Fitting a helical minibinder to a PIN domain

How does a small protein grip a surface where alanines offer little more than a methyl group, and greasy side chains lie among charges that are costly to pull out of water? That was the problem posed by a mostly helical site on a PIN domain-containing protein from Verrucomicrobiota. The structures and binding effects here were a prediction model's presumably sensible guesses, and none was measured.

The target sequence was: MPTIVADTSFLFSLYGSDVNSAAARAWIADSSSPITVTPLNRYELTNAVHFATFRQLITRDEAFATLTAFEADMQAGLLQPAQRDLDAVVEEARTLSNTYTANGGHRSFDILHIGSARTLQAALFLTFDTNQKKLAAAVGLPIGP

The 70-residue starting binder, which served as the initial lead, was: MSDEERREQLEATVAFLKRRAEFARQNGLERRFIEDVLDHHAVESKRLPFTDEQKEKVRRELEEIYEREN

Co-folded model of the target and the binder:
Amino acid sequence: MPTIVADTSFLFSLYGSDVNSAAARAWIADSSSPITVTPLNRYELTNAVHFATFRQLITRDEAFATLTAFEADMQAGLLQPAQRDLDAVVEEARTLSNTYTANGGHRSFDILHIGSARTLQAALFLTFDTNQKKLAAAVGLPIGP
Amino acid sequence: MSDEERREQLEATVAFLKRRAEFARQNGLERRFIEDVLDHHAVESKRLPFTDEQKEKVRRELEEIYEREN
């Protein structure tokens, strides 16, 4: 099965409610393969959901429900958690940053997700973010949705 | 959000829920598992609340997935 990795913002759209939610949900409904969830995805999504609560964009109960659904989908196999050598991911991200950040303006966590995708030899990287698409294209990483 | 955008998001959400239920069933999780997640999420969400009719549509779709023999 192909390894499919996502930007955390894709996962946020999938479980939340924003302009990209319908597209994220339609994509996974039509996909024959699960999404691989990296440790960086799990941490970043958890933080982003609780930060949305801090900003009063969602309630505590909404945050709990969102994260519960995310964890349940990993238990059910729709999302497959990956165990990965984070040192290797960080080194790949460092190499990418040395090559691309000065010209492309890529922020640290964004590059880490591309680094994760490359170390997992991902067949597809899911993102709605224009700058992430640019970096993925530059390194030959196929982009979806 | 326009009425057409809401309808599209509902349709995408129903399709997503069906896919989640398929994975859960394939991994031996009972229909109740997915229904509990859906009820909790739908009740607590303020951004895209489901009406009773929409919830009933979701329940029918789940029923089709879990009624394999019959």

Each mutant was made from the current lead and judged against it. The first, R20T, replaced an arginine in the binder's first helix that formed a salt bridge with target Asp73. It was predicted to be severely damaging. No reliable binding arrangement emerged, probably because threonine is too short and lacks the charge to pair with that carboxylate.

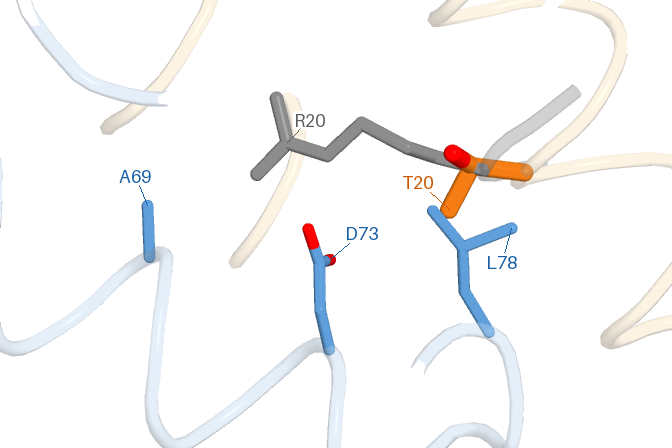
R20T is shown with the old side chain in gray, the new one in orange, and target Ala69, Asp73 and Leu78 in blue. Throughout, dashed lines are the polar contacts of just the one model drawn; the text goes by what most predictions agree on, which may be fewer bonds.

T13F, in the same helix, exchanged a threonine that hydrogen-bonded to target Arg25. It was predicted to be tolerated, with no real gain, and was not kept. The ring rested against Arg25, so packing may have compensated for the lost bond.

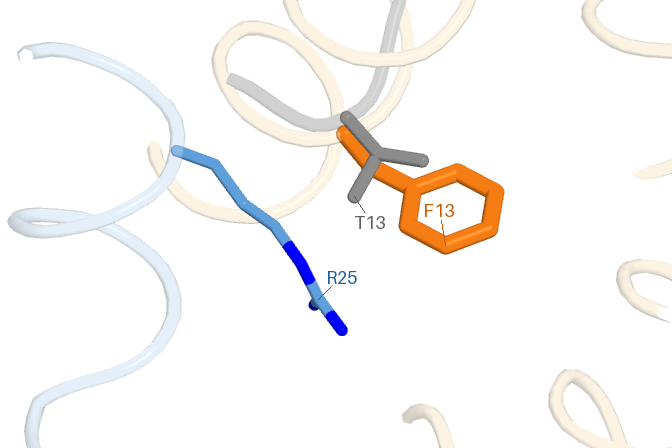
T13F is shown beside target Arg25.

A15P/L29E altered a first-helix alanine that grazed target Ala29 and a loop leucine lying against target Gln75 and Ala76. The pair underperformed badly in silico, and the binder could not be placed with confidence. Proline may have disrupted the helix, or glutamate may have suited the nonpolar contact poorly.

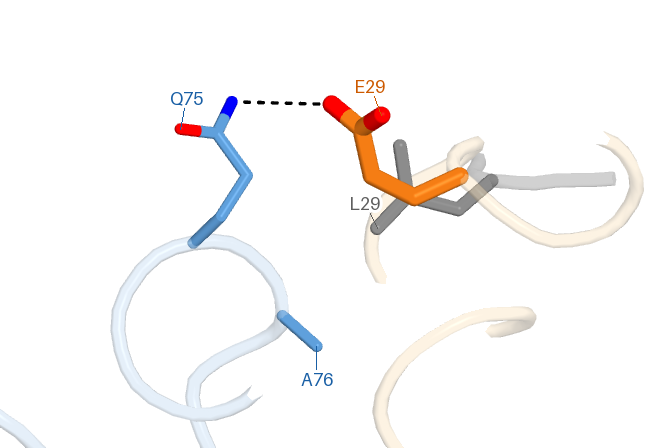
L29E appears with target Gln75 and Ala76.

A12G removed a first-helix methyl group that sat against target Ala22. The modelled interaction got much weaker. Glycine only brushed target Arg25, suggesting the loss of a snug fit and perhaps some helix stability.

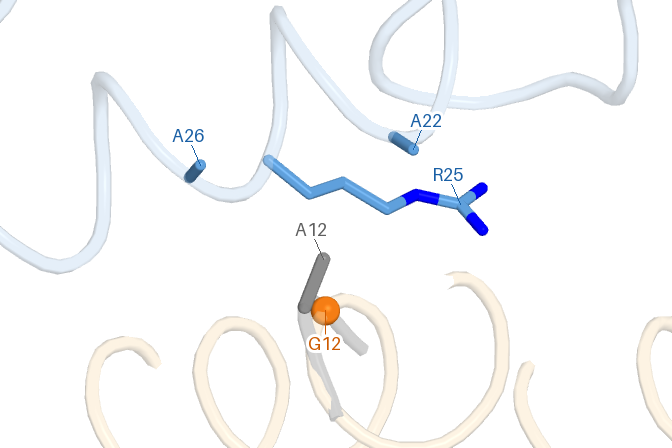
Target Ala22, Arg25 and Ala26 are drawn around A12G.

A15G/R20S changed the alanine near target Ala29 and the arginine paired with target Asp73. This was expected to hurt greatly. The model found no convincing complex, which could reflect the missing salt bridge, a more flexible helix, or both.

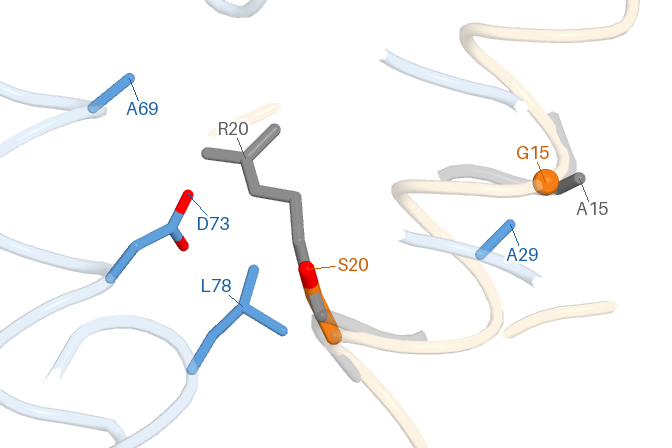
A15G/R20S is laid onto the earlier design's pose, with target Ala29, Ala69, Asp73 and Leu78.

A12F/A15P replaced the alanines facing target Ala22 and Ala29. The prediction was again one of severe damage, with no dependable placement. A ring might not fit at position 12, and proline lacks the amide hydrogen a helix needs, but neither mutation was tested alone.

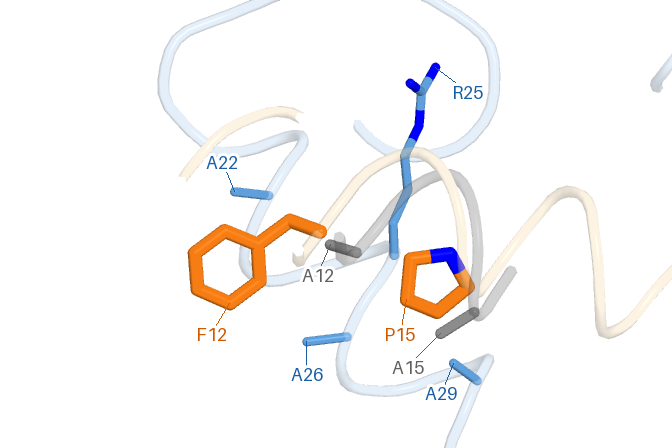
A12F/A15P is shown near target Ala22, Arg25, Ala26 and Ala29.

F33Y added a hydroxyl to a second-helix ring that touched target Ala72. This mutant outperformed the starting binder in silico and became the current lead. Tyr33 lay across target Ala72, Asp73 and Ala76 and hydrogen-bonded to Asp73. Serving both the methyl groups and the carboxylate apparently outweighed losses elsewhere, including the bond from binder Thr13 to target Arg25.

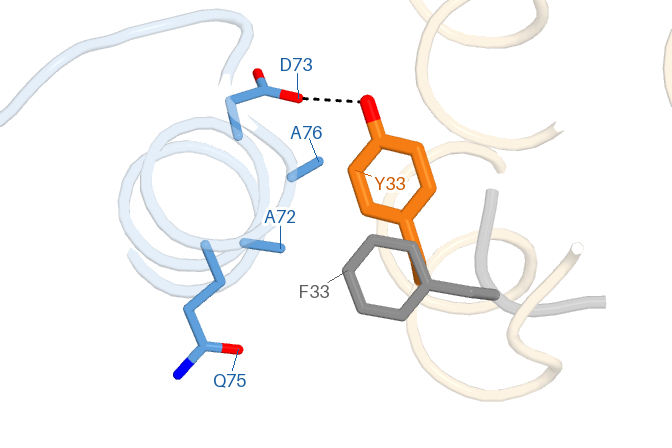
F33Y appears with target Ala72, Asp73, Gln75 and Ala76.

E44K reversed the charge of a second-helix glutamate that, in the current lead, formed a salt bridge with target Arg25. The modelled interaction weakened sharply. Lys44 found no lasting partner, and binder His40 lost its hydrogen bond to the backbone of target Tyr15. The bridge had probably helped hold this helix in place.

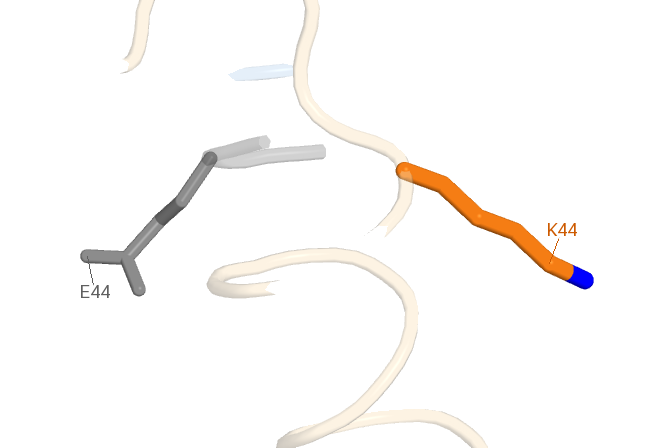
E44K is shown with the old binder laid onto the new pose and no target residue close enough to draw.

R20M put a long, neutral side chain in place of the arginine bridging to target Asp73. It underperformed by a wide margin in silico, leaving the binder's position uncertain. Taken with threonine and serine, methionine suggested that length could not substitute for arginine's charged tip.

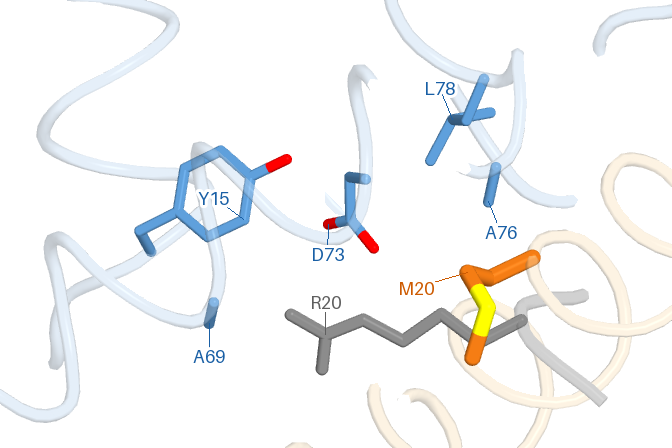
R20M is drawn among target Tyr15, Ala69, Asp73, Ala76 and Leu78.

Y33R/E44W replaced the tyrosine bonded to target Asp73 and the glutamate paired with target Arg25. The combination was predicted to be highly damaging. Trp44 reached target Phe12, Gly16, Ser17, Ala52 and Ile58 and bonded to the backbone of Tyr15, while Arg33 made no persistent contact. The new packing seemingly could not repay the loss of both polar links.

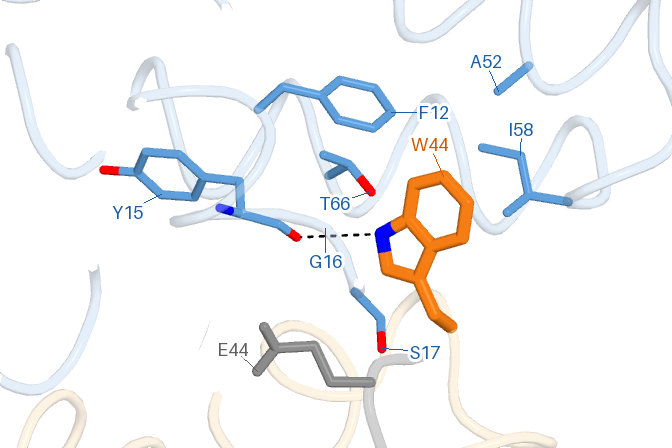
E44W is shown with target Phe12, Tyr15, Gly16, Ser17, Ala52, Ile58 and Thr66.

F16K swapped out a first-helix ring nestled against target Leu14, Arg25 and Ile28. It was expected to hurt severely, and no credible complex formed. Lysine presumably brought an unwelcome charge to a greasy patch already bordered by arginine.

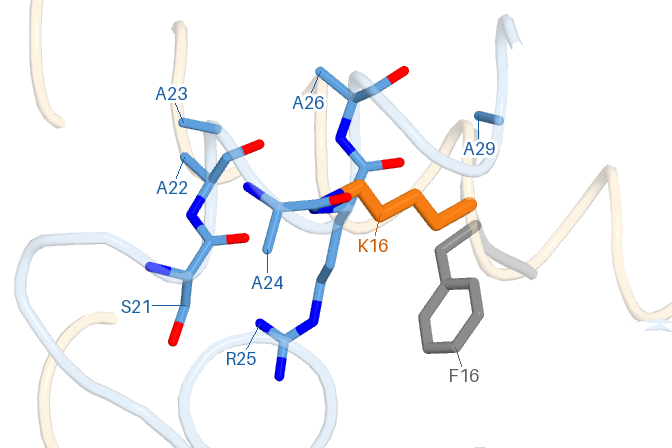
F16K is laid onto the earlier design's pose, near target residues including Ser21, Ala22, Arg25 and Ala29.

D36N neutralized a second-helix aspartate resting on target Thr68. The modelled interaction got stronger, and the mutation joined F33Y in the current lead. Asn36 still touched Thr68, while binder Thr13 regained its bond to target Arg25, and binder Phe16 and Arg20 reached target Tyr15 and Leu78, respectively. An amide may be cheaper to bury than a carboxylate, though the local contact alone did not explain the gain.

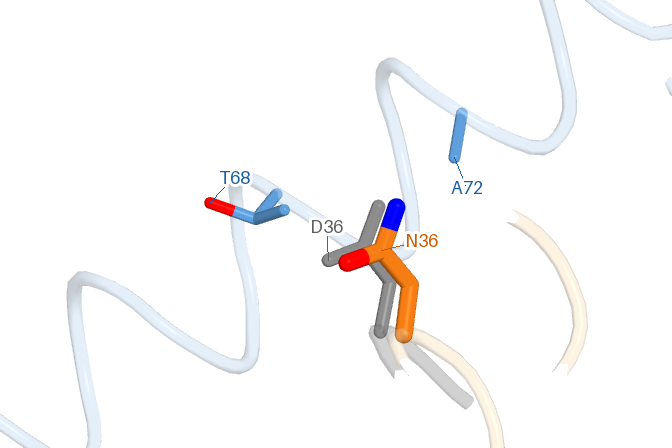
D36N appears beside target Thr68 and Ala72.

L29V shortened the loop leucine that now leaned on target Ala76. This mutant greatly underperformed the current lead in silico. Valine still touched Ala76, but binder Phe23 lost that residue and Tyr33 lost target Ala72. Other contacts formed, so the size of the penalty had no clear explanation.

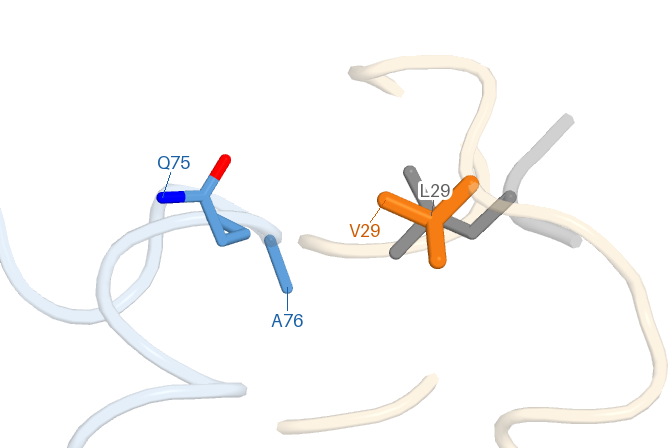
L29V is shown with target Gln75 and Ala76.

F16R/F23Y changed two first-helix rings, one against target Leu14, Tyr15, Arg25 and Ile28, the other against target Ala76, Gly77 and Leu78. Heavy damage was predicted, and the binder had no clear placement. A positive charge at position 16 was the natural suspect after F16K, although the tyrosine's share remained unknown.

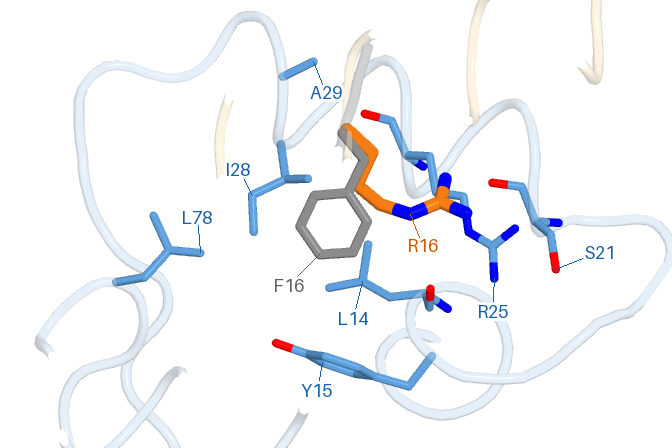
F16R is laid onto the earlier design's pose, among target residues including Leu14, Tyr15, Arg25 and Ile28.

Q9E/H40F replaced a first-helix glutamine that skimmed target Ala22 and a second-helix histidine that touched target Tyr15 and Ala69 and bonded to the Tyr15 backbone. The pair was predicted to be advantageous, and both entered the current lead. Glu9 settled against target Ser21 and Ala22, and Phe40 spanned target Tyr15, Arg25, Ala65 and Ala69. Binder Asn36 gained a hydrogen bond to target Thr68, while binder Arg47 lost a salt bridge to target Glu62. Broader packing plausibly helped, but neither mutation could be credited separately.

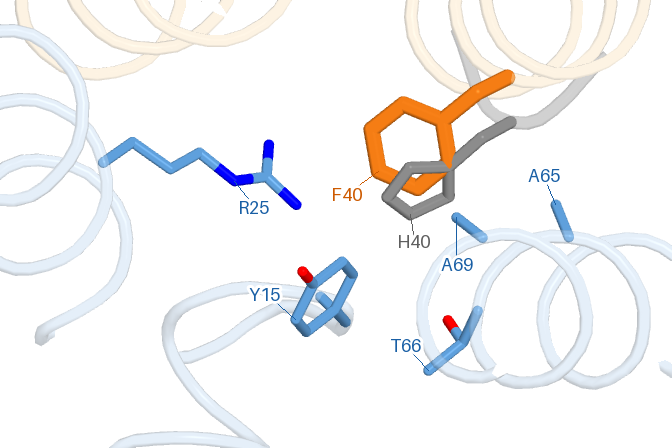
H40F is drawn with target Tyr15, Arg25, Ala65, Thr66 and Ala69.

E56A removed a third-helix glutamate that had no regular contact with the target. The modelled interaction became far weaker. Alanine made no steady contact either, yet the bond from binder Asn36 to target Thr68 disappeared, along with some packing by binder Arg20 and Tyr33. The effect was presumably indirect.

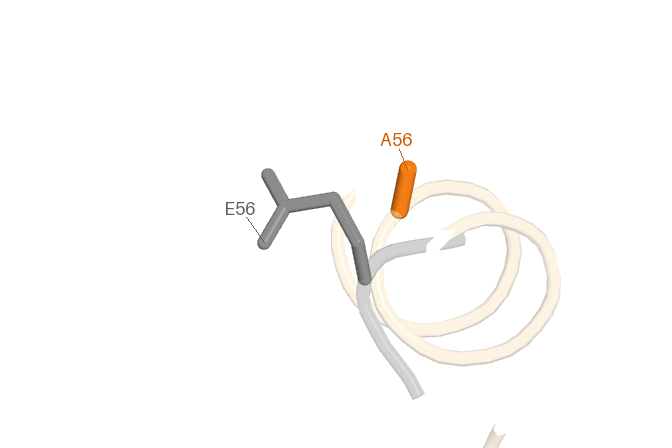
E56A is shown with no target residue near enough to draw.

R32P/S45A changed two second-helix residues, neither consistently touching the target. It was expected to hurt substantially. The replacements also stayed off the interface, but binder Asn36 lost its bond to target Thr68 and Phe40 left target Arg25. Proline may have shifted the helix.

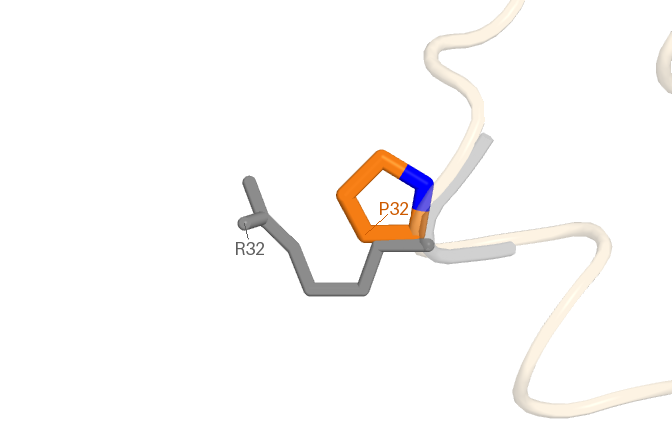
R32P from the double mutant appears with no target residue in drawing range.

R32P alone replaced that same noncontacting arginine while leaving binder Ser45 intact. It too underperformed heavily in silico, so proline was sufficient for the penalty. Pro32 made no stable contact, and binder Glu9, Arg20 and Tyr33 each lost some packing, perhaps because the backbone beside Tyr33 was constrained.

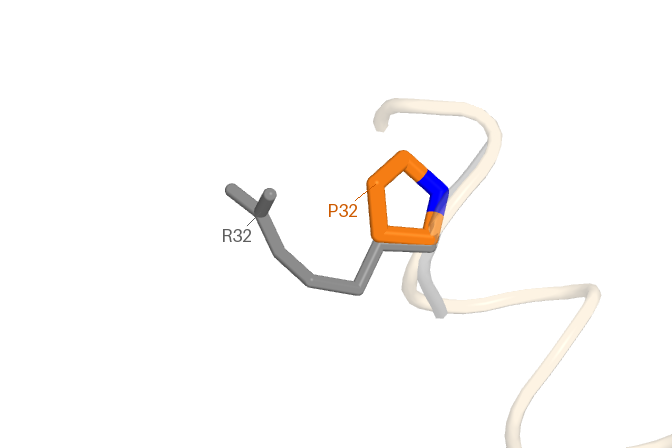
The single mutation R32P is shown, again with no target residue close enough to draw.

The best design overall was therefore Q9E/F33Y/D36N/H40F, which far outperformed the starting binder in silico and had a confidently predicted interface.

Its sequence was: MSDEERREELEATVAFLKRRAEFARQNGLERRYIENVLDFHAVESKRLPFTDEQKEKVRRELEEIYEREN

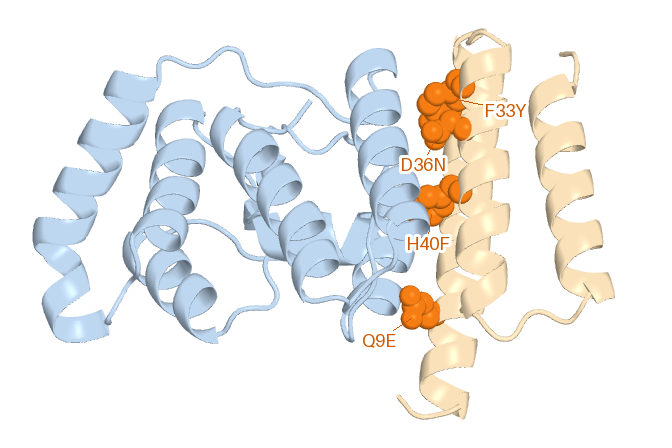
The whole final complex is shown with the target in pale blue, the binder in pale orange, and side chains that differ from the start as orange spheres.

So what did this target want? On the binder's first helix, the predictions favored a small alanine at 12, a hydrophobic ring at 16 against target Leu14, Tyr15 and Ile28, and arginine at 20 paired with target Asp73. Binder Phe23 and Leu29 covered the patch around target Ala76, while position 13 accepted threonine or phenylalanine. On the second helix, they favored tyrosine at 33 as another partner for Asp73, a neutral amide at 36 by target Thr68, and glutamate at 44 opposite target Arg25. Phenylalanine at 40 was favored in company with glutamate at 9.

The predictions argued against giving up the salt bridges at 20 and 44, putting positive charge at 16, shortening Leu29, or introducing glycine or proline at the helical positions tried. They also warned against treating a binder residue such as Glu56 as dispensable merely because it lay off the interface.